Client: The site centres on a phenylalanine in a loop just past a helix. It belongs to the archaeal signal recognition particle 19 kDa protein, and my binder is a nanobody.

Target sequence: MSDKRVVIWPTYLDKRASRKEGRRVPRRLSVKSPKLDEIRKALEKLGFEPEIESDKAYPRRWWEGGGRITVQNVNSKGELLRAVAMKIKEMRSQ

Starting nanobody: DVQLQESGGGLVQAGGSLRLSCAASGSFLGPILAGWWRQAPGKEREFVARIFVGDPRKLADSVKGRFTISIDSAENTLALQMNRLKPEDTAVYYCFAIDDGFYWGQGTQVTVSS

Consultant: That is the target's F48, beside L46 and G47, with a helical stretch from E79 to E90 nearby. Every structure and outcome here is computed, and none is measured. Numbering runs sequentially along each chain, not by an antibody scheme. Swaps are always in the nanobody, and each round is compared with the best design so far.

Client: Does G54D+P56Q, in CDR2, help or hurt?

Consultant: It is predicted to help, and both swaps carry forward. G54 hydrogen-bonded to target N75 through its backbone; D54 rests against N75 and bonds to its backbone. P56 had no steady contact, whereas Q56 bonds to the backbone of target N73. Binder D55 and W104 lose hydrogen bonds, but polar side chains plausibly suit this loop's exposed backbone.

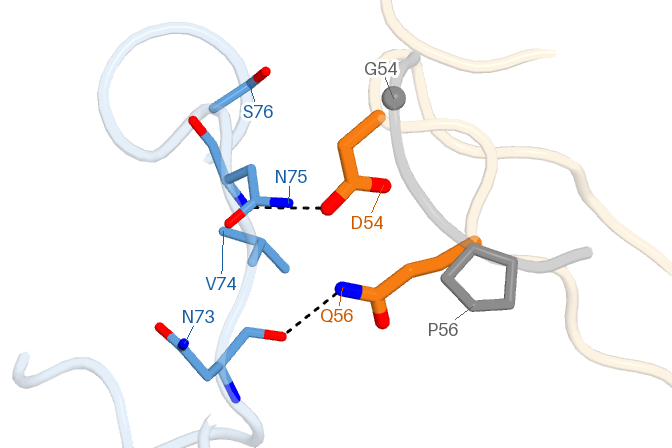
G54D+P56Q beside target N73, V74 and N75, with old side chains gray, new ones orange and the target blue. These views use one predicted model apiece and draw its polar contacts as dashes; only those that persist from model to model count as bonds in the text.

Client: Is F52N+K58T favourable or unfavourable?

Consultant: Strongly unfavourable in the prediction, which finds no reliable pose. In CDR2, F52 nestled among target F48, V74, S76, E79 and L80, while K58 formed a salt bridge with target E49. Losing either the ring or the charge could explain it.

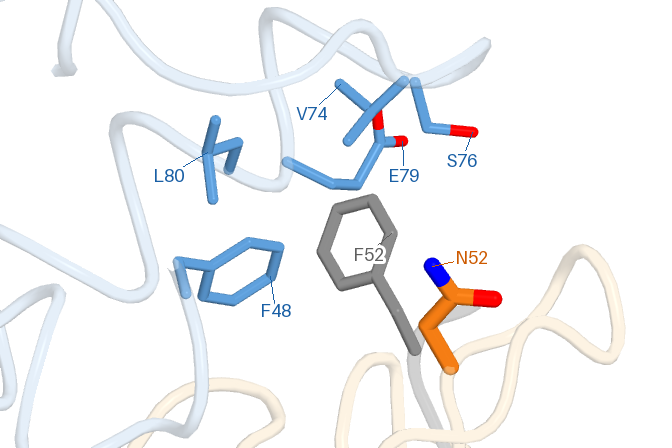
F52N overlaid on the earlier pose, among target F48, V74 and L80.

Client: Would it bind better or worse after L33I+D99L+D100N?

Consultant: Far worse, by prediction, with no dependable placement. L33 in CDR1 lay against target L46 and F48, while the CDR3 aspartates only grazed target M86. Branching changes at one spot and charge disappears at the others, so the cause is unclear.

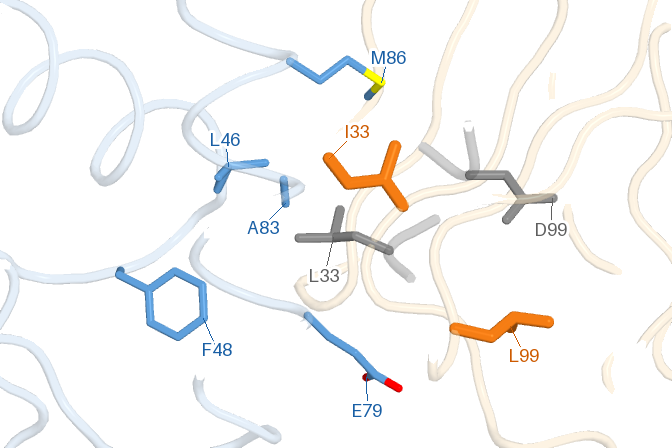
L33I+D99L near target L46, F48 and M86.

Client: What is the effect of L33Y+I98F?

Consultant: Negative, and the predicted drop is large, leaving the pose uncertain. L33 and CDR3's I98 both met target L46, with I98 also reaching A83 and M86. Aromatic rings may be too bulky there.

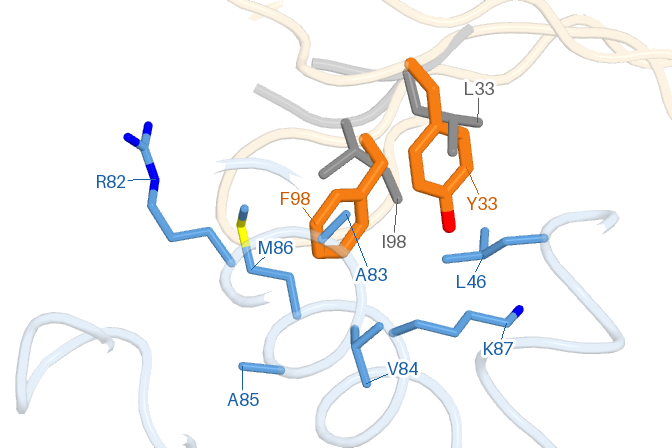
L33Y+I98F overlaid on the earlier pose, near target L46, A83 and M86.

Client: Does D54G+R57P raise, lower or preserve binding?

Consultant: It lowers predicted binding. G54 returns to its backbone bond with target N75, and neither residue at 57 has a steady contact. Binder D55 gains bonds to N75, but Q56 loses its bond to target N73. The proline may reshape CDR2, or the aspartate may be missed.

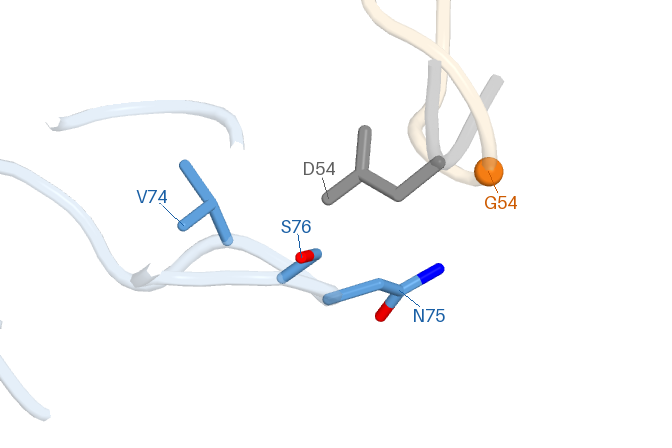
D54G beside target V74, N75 and S76.

Client: Does V53L+Q56S+F102R help or hurt?

Consultant: It is expected to hurt badly, and no convincing complex emerges. V53 touched target E79, Q56 bonded to target N73, and CDR3's F102 lay against target K87 and E90. Serine may fall short, and arginine may repel that lysine, but the effects cannot be separated.

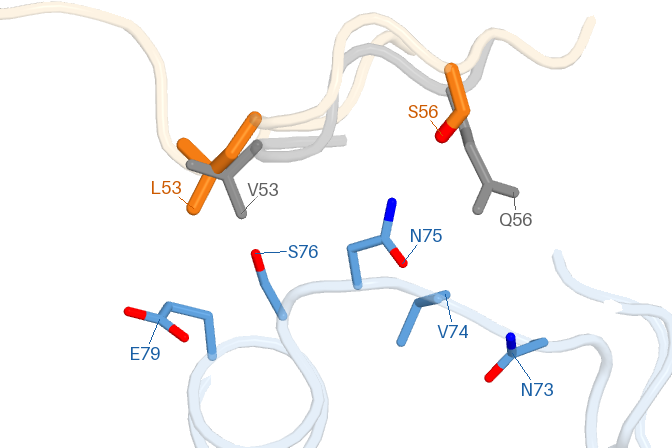
V53L+Q56S overlaid on the earlier pose, near target N73 and E79.

Client: Is D55T+D100N favourable or unfavourable?

Consultant: Strongly favourable as modelled, so both carry forward. D55 had no steady contact, and T55 just brushes target N75. N100 grazes target M86, as the aspartate did, and now L29 too. The larger change is at binder Q56, which settles against target V74 and N75 and bonds to the N75 backbone, while D54 gives up that bond. Shedding negative charge may let CDR2 seat better, though neither swap earns the credit alone.

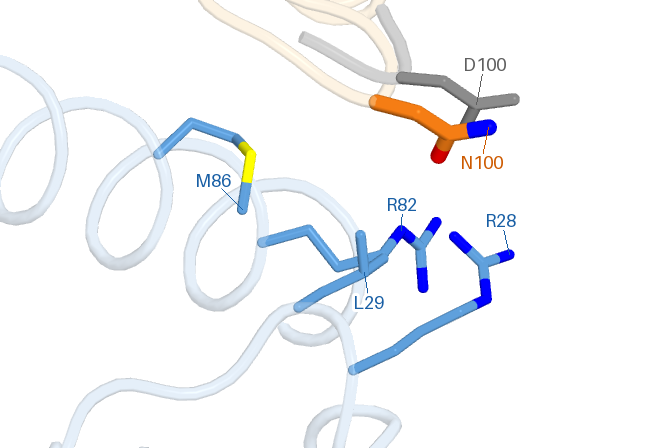
D100N near target L29 and M86.

Client: Better or worse after L33F+R50S?

Consultant: Much worse, the prediction says, with no trustworthy pose. R50 in CDR2 bonded to the backbone of target L46 and G47 and leaned on F48. Serine probably cannot span that distance, and a ring at 33 may crowd the same patch.

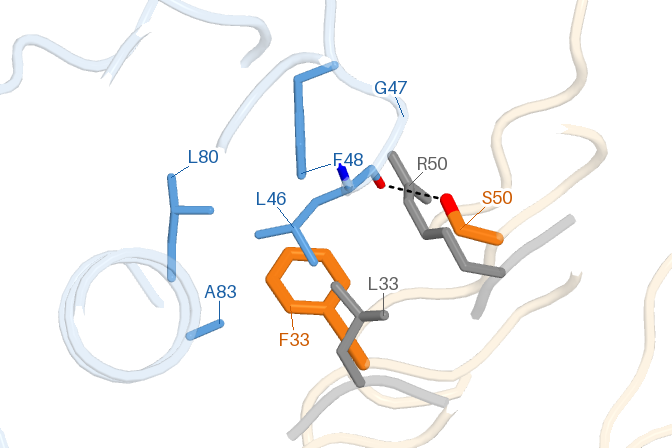
L33F+R50S near target L46, G47 and F48.

Client: What is the effect of F52N+F102R?

Consultant: Sharply negative in the model, which cannot place the binder reliably. Both rings go, one from beside target F48 and L80, the other from K87 and E90. Each swap has appeared in an earlier setback, but never alone.

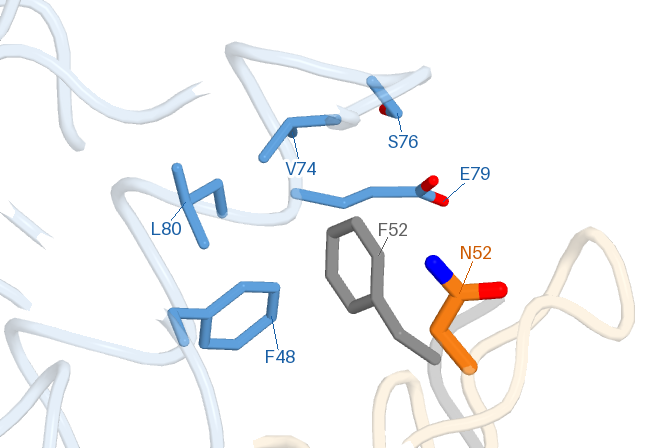
F52N overlaid on the earlier pose, near target F48, E79 and L80.

Client: Does F52Y+T55S raise, lower or preserve binding?

Consultant: It lowers predicted binding greatly, and the pose becomes doubtful. T55 only skimmed target N75, so I suspect the tyrosine, which brings a hydroxyl into F52's largely oily pocket around target F48, V74 and L80.

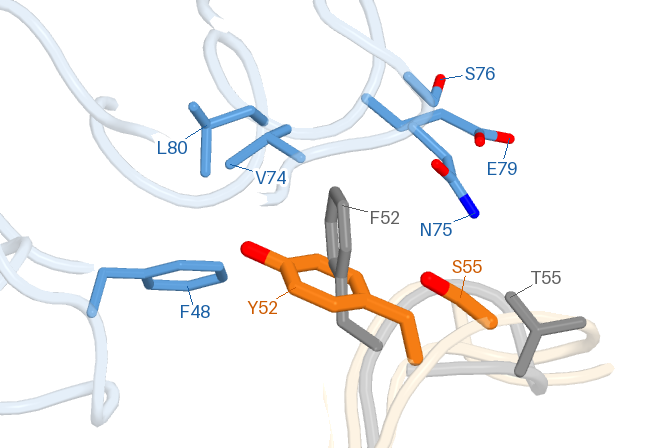
F52Y+T55S overlaid on the earlier pose, near target F48, N75 and L80.

Client: Does I32T+F52I help or hurt?

Consultant: It hurts the prediction severely, leaving no settled pose. CDR1's I32 rested on target E79, and threonine offers less nonpolar surface. Isoleucine keeps 52 hydrophobic but lacks the flat ring that lay against target F48, so oiliness may not suffice.

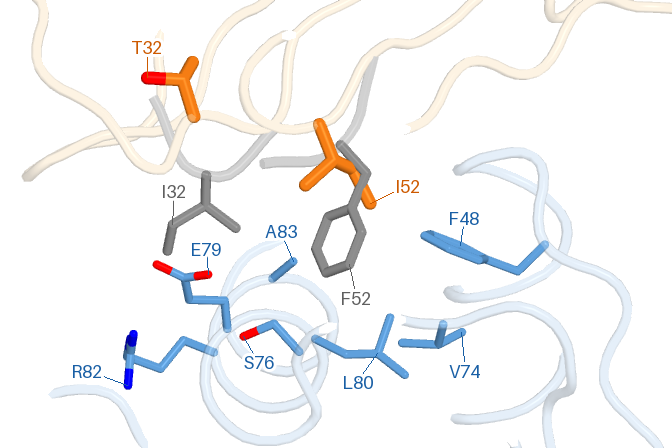
I32T+F52I overlaid on the earlier pose, near target F48, E79 and L80.

Client: Is F52Y+D99R+G101K favourable or unfavourable?

Consultant: Very unfavourable by prediction, although a pose survives. Y52 keeps target F48, S76, E79 and L80 and bonds to the backbone of S76 and L80, but loses V74. Binder K58 also slips off target G47. Positions 99 and 101 graze target M86 before and after. The new bonds may not repay burying a hydroxyl, or the added positive charge may be costly.

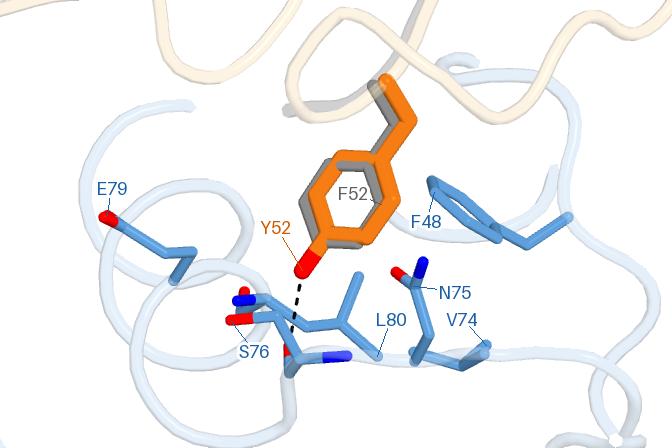
F52Y among target F48, V74, S76 and L80.

Client: Better or worse after F52V+Q56L+I98L?

Consultant: Far worse, as computed, with no credible placement. Valine would underfill the pocket by target F48, and leucine's side chain cannot make Q56's bonds to target N73 and N75. I98L also changes the shape facing target L46, A83 and M86. Any could contribute.

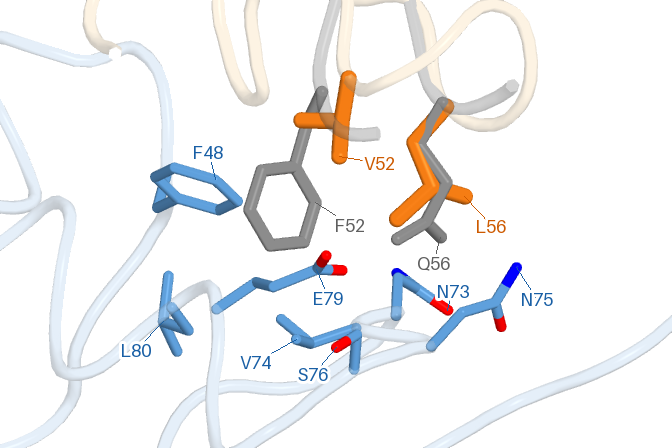
F52V+Q56L overlaid on the earlier pose, near target F48, N73 and N75.

Client: What is the effect of R50K+F52W?

Consultant: Heavily negative in the prediction, and the pose is unresolved. Lysine keeps the charge but lacks the forked tip with which R50 could bridge the backbone of target L46 and G47. Tryptophan may overfill the space by target F48.

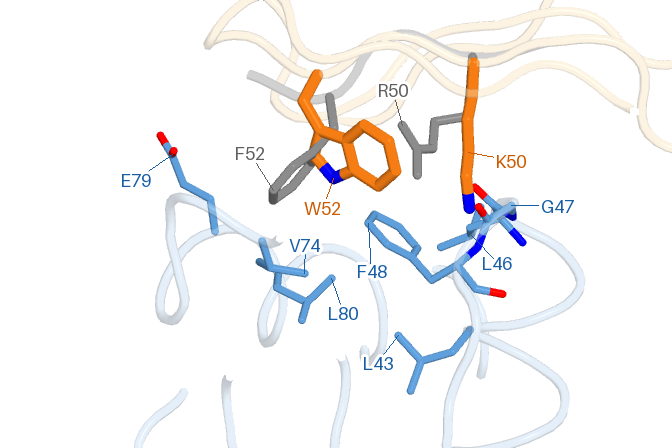
R50K+F52W overlaid on the earlier pose, near target L46, G47 and F48.

Client: Does L33F+G101R raise, lower or preserve binding?

Consultant: It lowers expected binding steeply, with no firm pose. G101 hardly met target M86, though CDR3 may need its flexibility. This is also another setback involving a ring at 33, consistent with limited room against target L46 and F48.

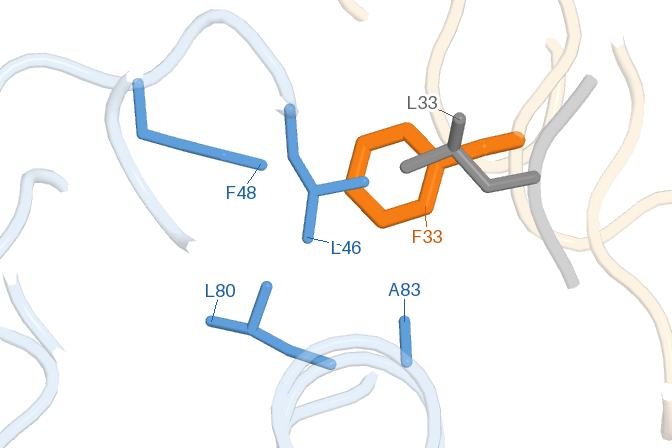
L33F near target L46 and F48.

Client: Does I32L+I98Y help or hurt?

Consultant: It is modelled to hurt a great deal, and the placement is unreliable. I32L changes the branching beside target E79. I98Y looks the likelier cause, since it puts a large ring where isoleucine fitted among target L46, A83 and M86.

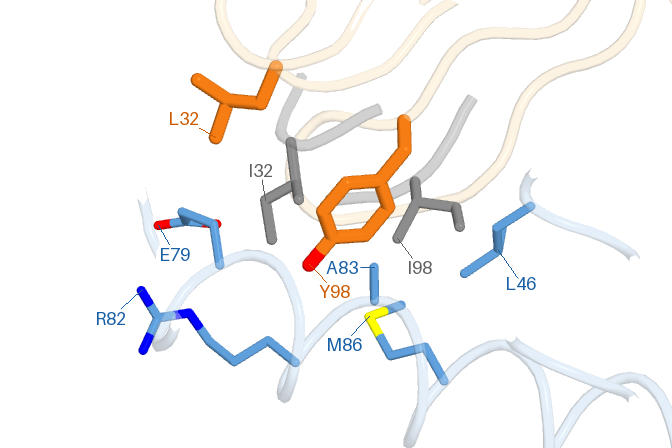
I32L+I98Y near target L46, E79, A83 and M86.

Client: Is G30S+L33I+D99R favourable or unfavourable?

Consultant: Favourable in the prediction, and all three carry forward. Position 30 in CDR1 still has no steady contact, I33 meets target L46 and F48 as leucine did, and R99 grazes target M86 as aspartate did. The contacts do not explain the gain. Since L33I and D100N both appear in improved designs, D99L becomes the suspect in their earlier setback.

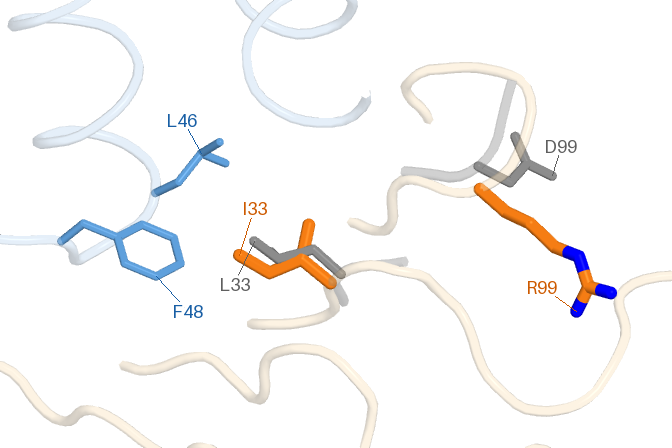
L33I+D99R, shown with target L46 and F48.

Client: Better or worse after R57I+N100G?

Consultant: Much worse, by prediction, without a dependable pose. R57 had no steady contact and N100 only brushed target M86, so lost contacts hardly account for it. The shapes of the binder's loops may be affected.

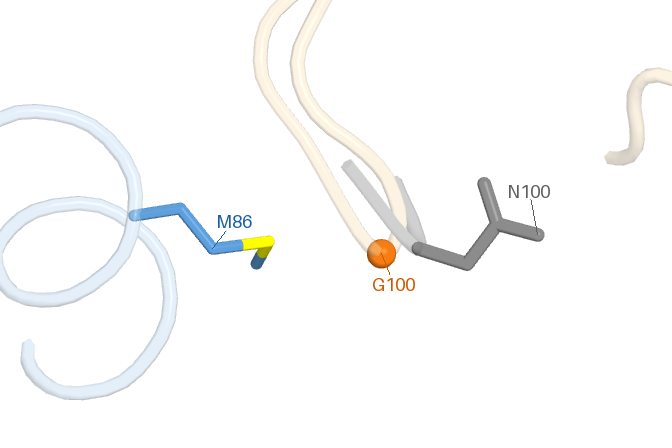
N100G overlaid on the earlier pose, near target M86.

Client: What is the effect of I32Y+F102W?

Consultant: Strongly negative as computed, though the binder stays docked. Y32 keeps the contact with target E79 and adds packing and a hydrogen bond with R82. W102 keeps target E90 but loses K87. The larger rings may fit poorly despite the extra bond.

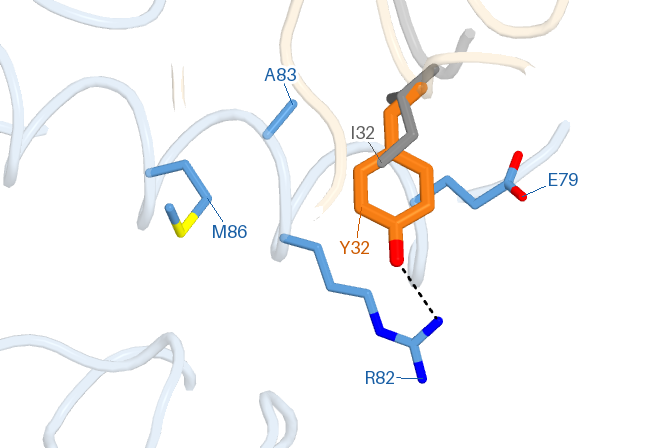
I32Y near target E79 and R82.

Client: Which design comes out best overall?

Consultant: The one carrying G30S+L33I+G54D+D55T+P56Q+D99R+D100N. It is predicted to bind far better than the start, with a confidently modelled interface.

Final nanobody: DVQLQESGGGLVQAGGSLRLSCAASGSFLSPIIAGWWRQAPGKEREFVARIFVDTQRKLADSVKGRFTISIDSAENTLALQMNRLKPEDTAVYYCFAIRNGFYWGQGTQVTVSS

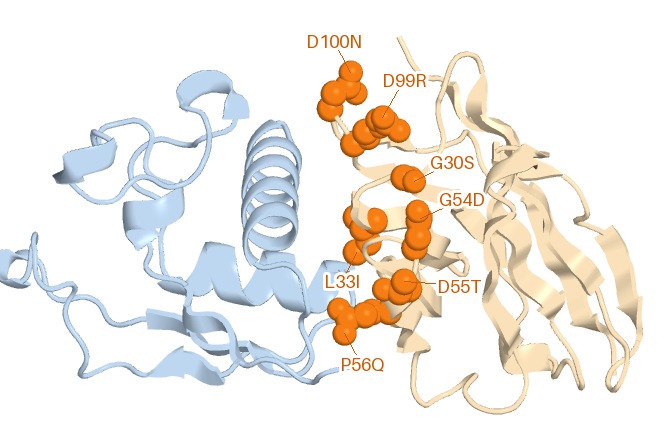
The final complex, with the target pale blue, the binder pale orange and the changed side chains as orange spheres.

Client: So what does this target want from a binder?

Consultant: The predictions favor close-fitting hydrophobic side chains around target L46 and F48. That means phenylalanine at binder 52, isoleucine or leucine at 33, and isoleucine at 98. Binder I32 and V53 cover target E79, and F102 lies against target K87 and E90. The binder's W37, F47 and F96, never varied, add contacts around target K45 and L46.

They also favor long polar side chains that reach exposed target backbone: R50 for L46 and G47, and Q56 for N73 and N75. Binder K58 supplies the salt bridge to target E49. Neutral polar residues at binder 55 and 100 accompanied the largest predicted gain.

Avoid replacing binder F52, putting rings at 33 or 98, or shortening R50 or Q56. Be cautious at binder 57 too, despite its lack of contact. Every round combined swaps, so these are inferences from recurring patterns, and real binding remains unknown.